User: How does a binder grip a surface where greasy side chains lie among charged groups and exposed backbone? The target is the toxin ParE1/3/4 from Sphingomonadales, and the binder is a nanobody.

Target sequence: MAHIVRSPAARRDTIEIWRYVAQHDRTAADRLVRLFDSKLTMLRDEPLVGSPRPELATGLRSFVVGRYTLFYCPTGHGIELVRILHAARDIGSEQF

Starting nanobody: EVQLVESGGGLVQAGGSLRLSCVASGITISDRSMAWYRQPPGNERDWVATILKGSTYYADSVKGRFTVSRDNAKNTLYLQMNSLEPEDTATYYCWDAANRIWGQGTLVTVSS

Computed backbone of the complex, before any changes:
Amino acid sequence: MAHIVRSPAARRDTIEIWRYVAQHDRTAADRLVRLFDSKLTMLRDEPLVGSPRPELATGLRSFVVGRYTLFYCPTGHGIELVRILHAARDIGSEQF
Amino acid sequence: EVQLVESGGGLVQAGGSLRLSCVASGITISDRSMAWYRQPPGNERDWVATILKGSTYYADSVKGRFTVSRDNAKNTLYLQMNSLEPEDTATYYCWDAANRIWGQGTLVTVSS
């Protein structure tokens, strides 16, 4: 059965994003986290849908959700979510 | 230079149909991960559909109503939109996953 593993950094990213959005709209924050989960379920089953990001890390792929980008690696048993970062950020390999 | 140019947007009544086109230059779209996103007024850009090597994937909100396809000879990506609802009102963008390039967008307005 395919799995979604969330790194400690990705769990922290999720909490920080939720808190940021929830300052103004808790319902929107909850919807955003549910949207992340929905997209992760799709990516678990079809990991090649996202963009390859070998310049950032071996095996890394990305998928845009709203103002955020999900960074993940395909695994033999699904995917690992590595980070969730704001889509406009200048991102270096040290983030991974 | 890679460019994606969307067209086919316009005003359509609820229940109607519309076909969007995205013409690519500077790349060959065959076998690439290509996608449609949409941005409703006042909201964030949201994923609609992806085509990858003959497989297609859809957001739940559009399943059964929208169809993504491509014509490799014309280097063109399509989005066929049927049973349109006012909630489908948005600017629609073509996306090349490999190069991470957006088109300029085409506006679709669905009136009730």

Reply: It has to cover the nonpolar patches while finding partners for any polar groups it cuts off from water. Here the target's Met42, Val49, Phe63 and Val64 share the site with Glu46, Ser51 and several arginines. All structures and binding effects here are predictions, not measurements, and may be mistaken. Numbering is sequential along each chain, with no antibody scheme applied.

User: The starting nanobody is our running best. What does tyrosine in place of its Arg100 do?

Reply: The change is disfavored by the calculation. Arg100, in the CDR3 loop, forms a salt bridge with target Glu55 and lies against target Arg53 despite their like charges. Tyrosine cannot make that bridge, which may matter, but the variant has no reliable predicted placement.

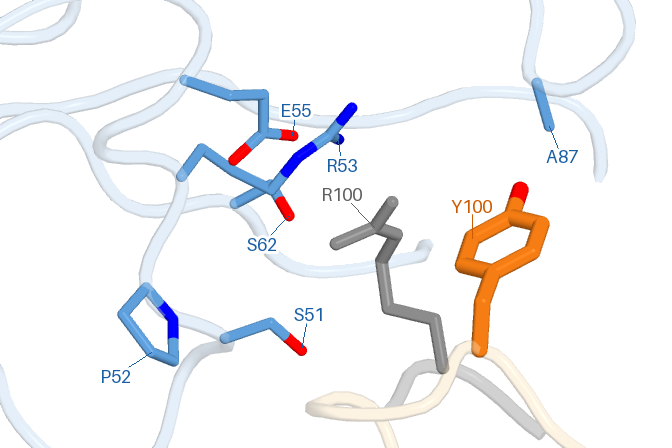
Tyrosine (orange) in place of Arg100 (gray), overlaid on the earlier pose, with target residues including Arg53 and Glu55 in blue. These views use one predicted model apiece and draw its polar contacts as dashes; the text counts only contacts that most of the models share.

User: And lysine in place of the binder's Tyr57, in CDR2?

Reply: It underperforms in silico. Tyrosine rests against target Glu46 and Val49. Lysine might seem a natural partner for the glutamate, but no dependable complex emerges to support that pairing. A flexible, charged chain may cover the valine poorly.

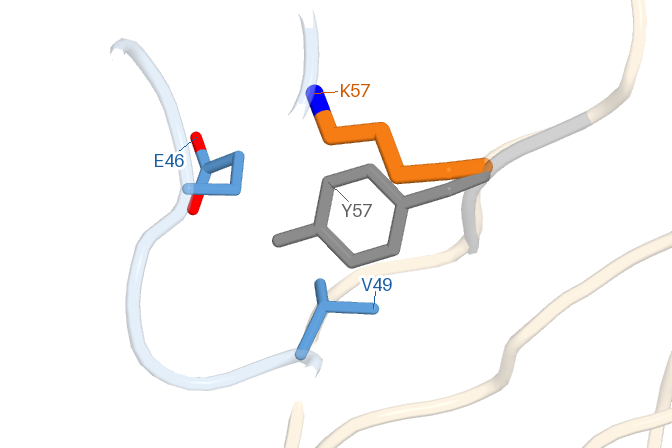
Lysine in place of Tyr57, overlaid on the earlier pose beside target Glu46 and Val49.

User: What about serine in place of Ala97, in CDR3?

Reply: The calculation disfavors it. Alanine touches target Ser51 and hydrogen bonds to it through its own backbone. Serine adds only a hydroxyl, yet the binder's placement becomes uncertain, and the contacts do not explain why.

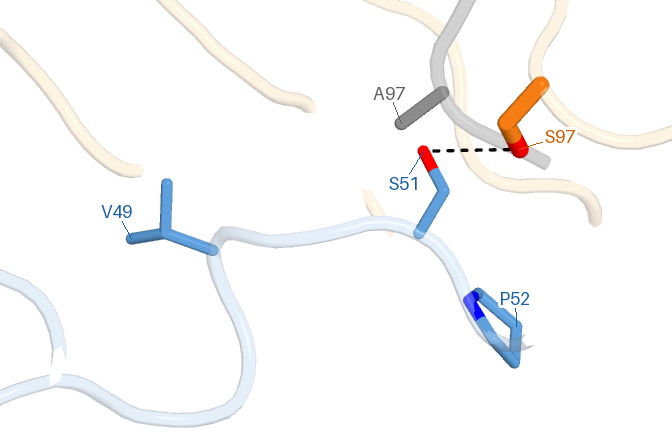
Serine in place of Ala97, with target Val49, Ser51 and Pro52.

User: Suppose CDR3 takes both leucine in place of Trp95 and phenylalanine in place of Ala97.

Reply: The pair underperforms in silico. Trp95 only grazes target Ser51, while Ala97 sits against it. Shifting bulk between these positions could spoil the loop's fit, but the new geometry is unresolved and neither change can be blamed alone.

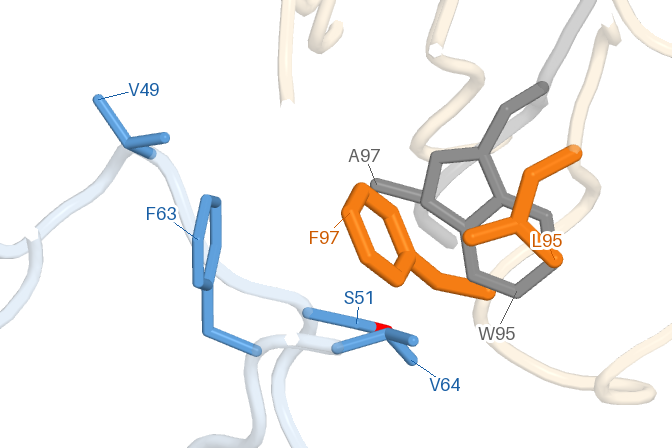
Leucine in place of Trp95 and phenylalanine in place of Ala97, near target Ser51, Phe63 and Val64.

User: How does proline in place of Thr50, in CDR2, fare?

Reply: This step is disfavored by the calculation. Threonine contacts target Val49, and the proline variant cannot be placed with confidence. Proline removes a backbone hydrogen bond donor and restricts the chain, so it may distort this part of the nanobody.

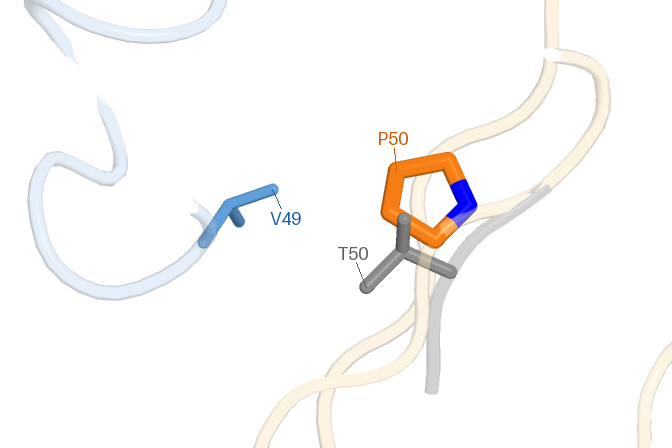
Proline in place of Thr50, superimposed on the earlier pose beside target Val49.

User: What if CDR2 has histidine in place of Leu52 and asparagine in place of Tyr57?

Reply: Together they underperform in silico. Leucine lies against target Leu48, and tyrosine against target Glu46 and Val49. The replacements plausibly offer these residues less nonpolar surface, though there is no trustworthy arrangement to inspect and their effects cannot be separated.

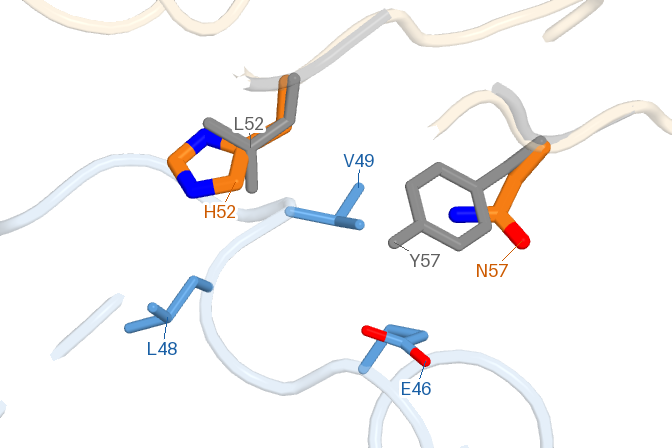
Histidine in place of Leu52 and asparagine in place of Tyr57, overlaid on the earlier pose near target Glu46, Leu48 and Val49.

User: And lysine in place of the binder's Leu52, alone?

Reply: The calculation disfavors that too, leaving the docking uncertain. The original contact with target Leu48 joins two hydrophobic side chains, and a charge is probably a poorer neighbor there.

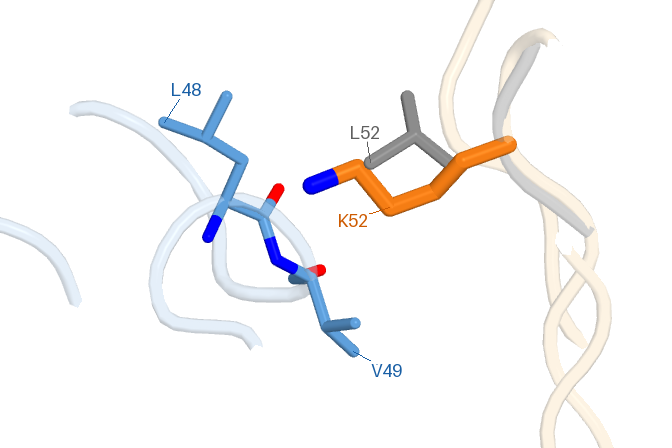
Lysine in place of Leu52, superimposed on the earlier pose with target Leu48 and Val49.

User: What happens with isoleucine in place of Tyr57 and aspartate in place of Ala97 in the binder?

Reply: This pair outperforms the start in silico and becomes the running best. Isoleucine keeps the contacts with target Glu46 and Val49. Aspartate touches and hydrogen bonds to target Ser51, where alanine could bond only through its backbone. Elsewhere, binder Glu44 stops leaning on target Arg67. A carboxylate suits a serine hydroxyl, but this step cannot divide the credit.

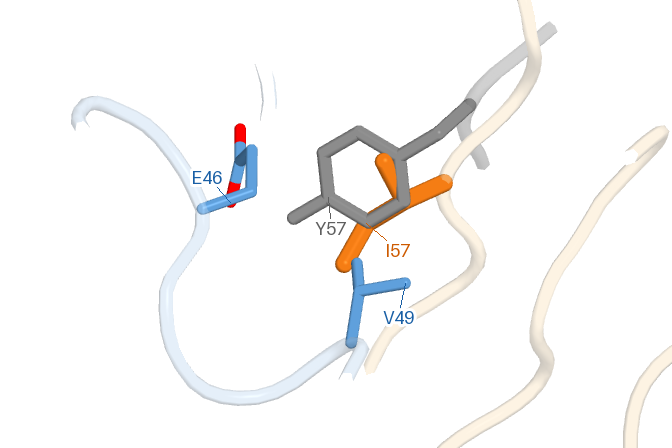
Isoleucine in place of Tyr57, with target Glu46 and Val49.

User: With both carried forward, what does tryptophan in place of binder Thr50 do?

Reply: It underperforms in silico. The small threonine fits against target Val49, whereas the tryptophan variant has no well-defined position on the target. The space may be too tight for a double ring.

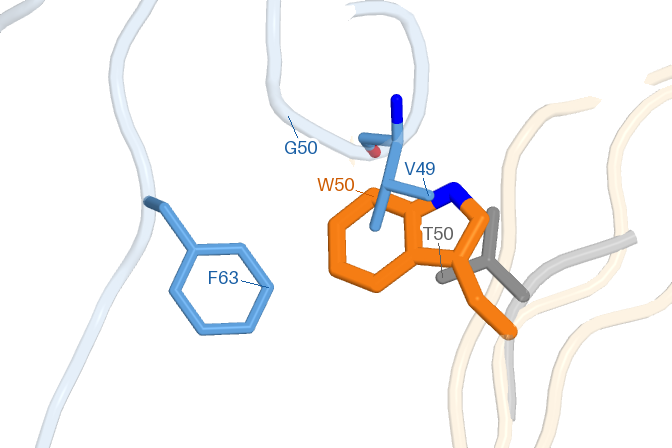
Tryptophan in place of Thr50, with target Val49, Gly50 and Phe63.

User: How about serine in place of the binder's Asp97?

Reply: That is strongly disfavored by the calculation. Aspartate hydrogen bonds to target Ser51, while serine again yields no reliable complex. Since Ile57 stays, this step shows that aspartate matters in this design, perhaps through its reach or charge.

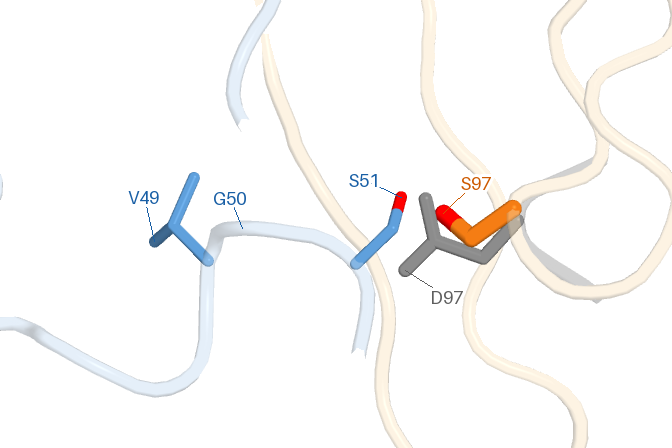
Serine in place of Asp97, overlaid on the earlier pose near target Val49, Gly50 and Ser51.

User: And giving the binder tryptophan in place of Thr50 along with isoleucine in place of Arg100?

Reply: The combination underperforms by a wide margin in silico. It replaces threonine's contact with target Val49 and removes the charge that pairs with target Glu55, leaving the new contacts uncertain. Tryptophan alone costs less, which suggests that the isoleucine adds to the damage.

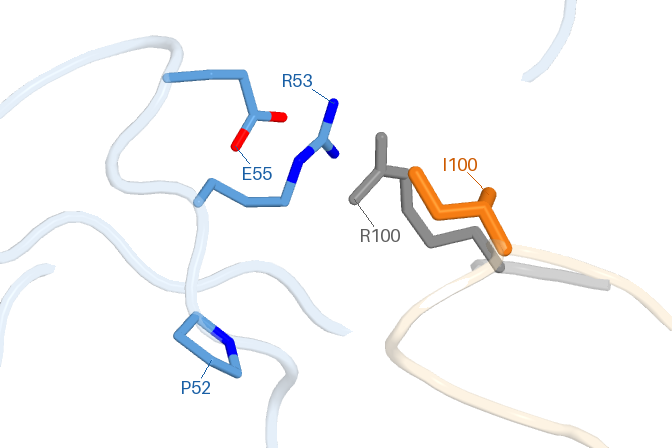
Isoleucine in place of Arg100, superimposed on the earlier pose with target Pro52, Arg53 and Glu55.

User: What does leucine in place of binder Ile57 do?

Reply: The calculation strongly disfavors it. Isoleucine sits against target Glu46 and Val49, but its isomer gives no convincing placement. The two differ in branching, so shape may matter as well as greasiness, although the contacts do not explain so large a drop.

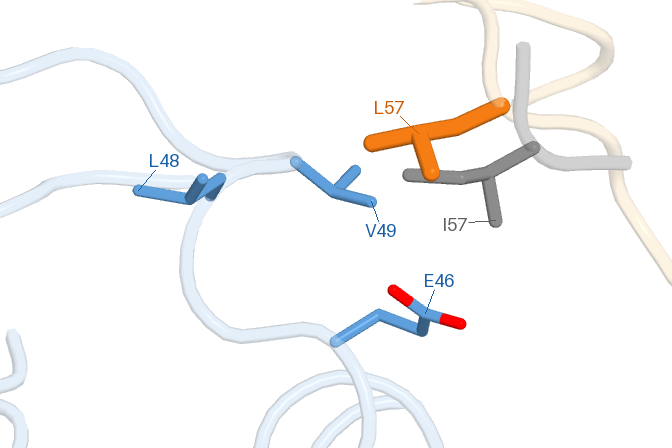
Leucine in place of Ile57, with target Glu46, Leu48 and Val49.

User: Over in CDR1, what about arginine in place of Ser33?

Reply: It greatly outperforms the running best in silico and is carried forward. Serine has no consistent target contact, whereas arginine hydrogen bonds to the backbone of target Leu48, Val49 and Gly50. Its long side chain ends in several donors suited to backbone carbonyls. That apparently outweighs the nearby positive charge of target Arg61, along with the loss of binder Thr50's contact with target Val49 and binder Arg100's bridge to target Glu55.

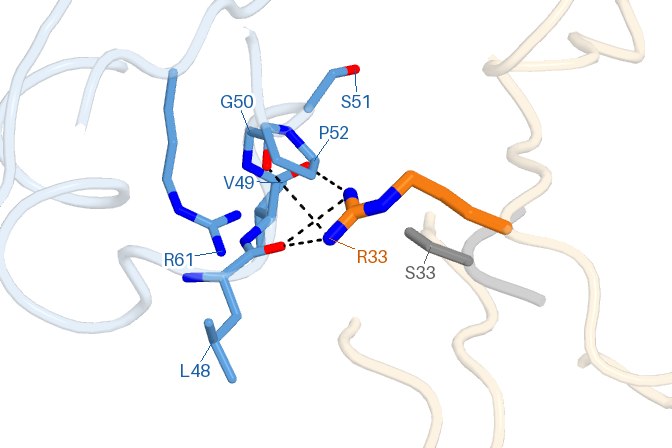
Arginine in place of Ser33, with target Leu48, Val49, Gly50 and Arg61.

User: From there, how does glutamate in place of binder Arg100 fare?

Reply: It is disfavored by the calculation. Arginine lies against the like-charged target Arg53, and glutamate turns that encounter into a salt bridge. These contacts do not account for the result: an attractive charge pair need not improve the design as a whole.

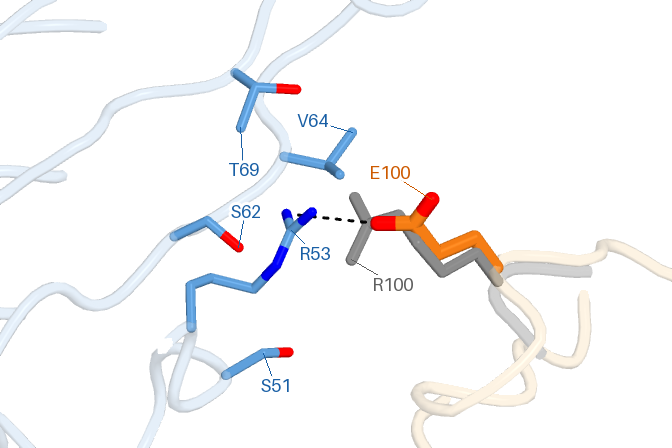
Glutamate in place of Arg100, with target Ser51, Arg53 and Val64.

User: And lysine in place of the binder's Ile57?

Reply: In silico, it underperforms severely. Isoleucine's fit against target Glu46 and Val49 gives way to an uncertain complex. Lysine now loses to both tyrosine and isoleucine here, suggesting that close packing counts for more than complementing the glutamate's charge.

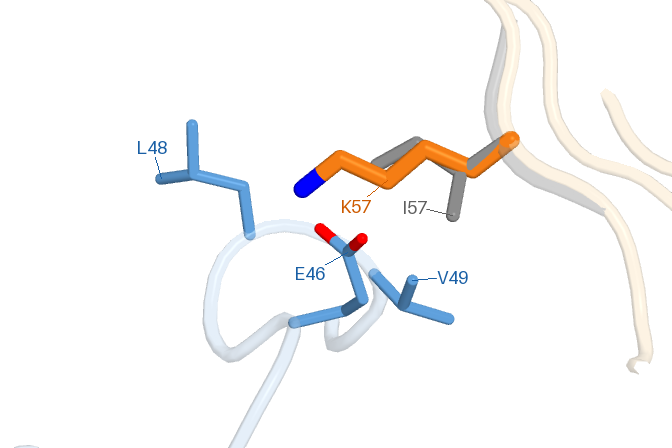
Lysine in place of Ile57, overlaid on the earlier pose near target Glu46, Leu48 and Val49.

User: What about aspartate in place of binder Arg33?

Reply: The change is heavily disfavored by the calculation, with no dependable docking. Aspartate is short and normally cannot donate hydrogen bonds from its side chain, so it presumably cannot reproduce arginine's bonds to the backbone of target Leu48, Val49 and Gly50. Being opposite in charge to target Arg61 does not compensate.

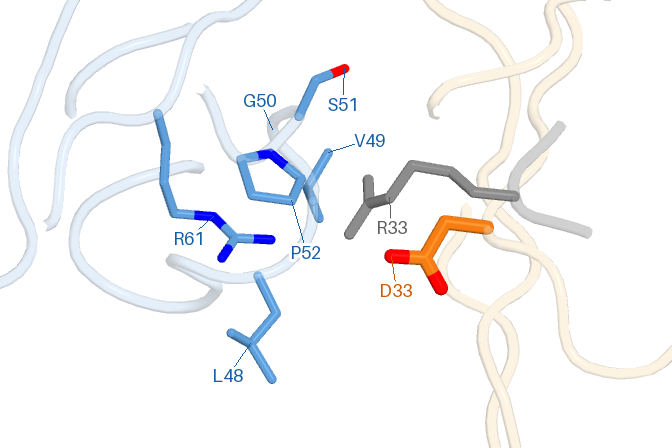
Aspartate in place of Arg33, with target Leu48, Val49, Gly50 and Arg61.

User: How does phenylalanine in place of binder Ile57 do?

Reply: It is favored by the calculation and joins the running best. Its target partners remain Glu46 and Val49, so the gain may come from a flat, nonpolar ring fitting the same surface better. Given leucine's result, hydrophobicity alone is not the explanation.

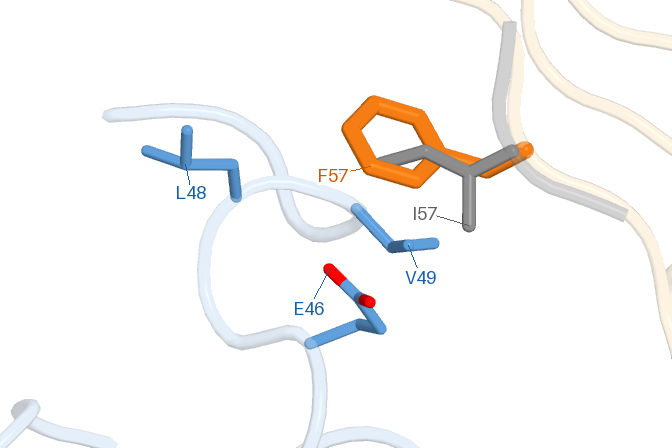
Phenylalanine in place of Ile57, with target Glu46, Leu48 and Val49.

User: And lysine in place of the binder's Arg100?

Reply: It underperforms sharply in silico. Either residue puts a positive charge near target Arg53, but with lysine, the binder's framework Trp102 loses contact with target Val64. Arginine may therefore help hold the neighboring structure in a way that charge alone cannot.

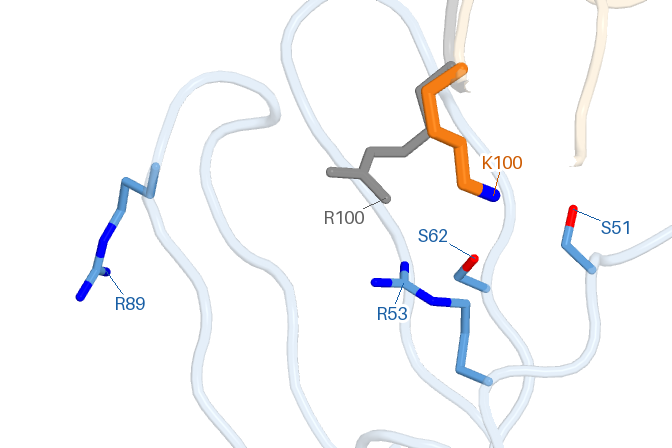
Lysine in place of Arg100, with target Ser51, Arg53, Ser62 and Arg89.

User: What does proline in place of binder Arg33 do?

Reply: The calculation disfavors it by a large margin. In the running best, arginine bonds to the backbone of target Leu48, Val49 and Gly50 and also touches target Ser51. Proline makes no lasting target contact. Binder Arg100 settles against target Arg53, but that seems a poor exchange for the missing hydrogen bonds.

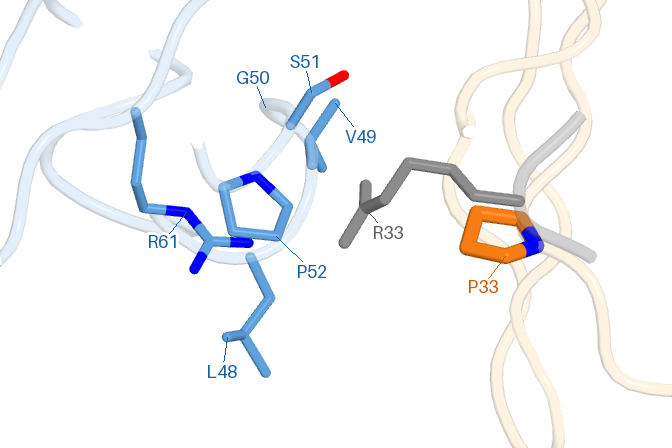
Proline in place of Arg33, with target Leu48, Val49, Gly50 and Ser51.

User: Which design comes out best overall?

Reply: The nanobody with arginine in place of Ser33, phenylalanine in place of Tyr57 and aspartate in place of Ala97. It far outperforms the start in silico, and its interface is predicted with confidence.

Final nanobody: EVQLVESGGGLVQAGGSLRLSCVASGITISDRRMAWYRQPPGNERDWVATILKGSTFYADSVKGRFTVSRDNAKNTLYLQMNSLEPEDTATYYCWDDANRIWGQGTLVTVSS

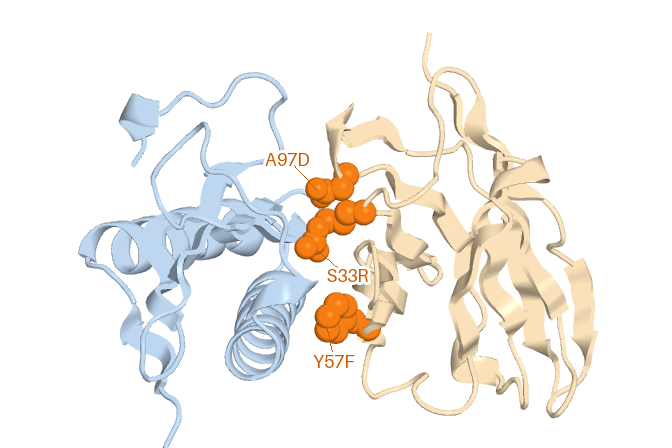
The whole final complex, with the target in pale blue, the binder in pale orange and the side chains that differ from the start as orange spheres.

User: So what does this target want from a binder?

Reply: The predictions favor three features around the target stretch from Glu46 to Ser51. Binder position 33 suits a long hydrogen bond donor, arginine, that reaches the target backbone. Position 57 suits a well-fitting nonpolar group, phenylalanine being the best tried, against target Glu46 and Val49. Position 97 suits aspartate as a partner for target Ser51.

The framework carries much of the remaining modelled interface, though no step varies it. Binder Trp47 covers target Met42, Val49 and Phe63, while binder Tyr37 and Trp102 join CDR3's Trp95 around target Val64. Binder Glu44 and Asp46 form salt bridges with target Arg67 and Lys39 respectively, and binder Arg45 pairs backbone to backbone with target Gly66.

The predictions also favor keeping the binder's Thr50, Leu52 and Arg100, even with that arginine near a like charge. They argue against aspartate or proline at 33, proline or tryptophan at 50, lysine at 52 or 57, and serine at 97. Even conservative changes call for care, since leucine at 57 and lysine at 100 both bring large predicted losses.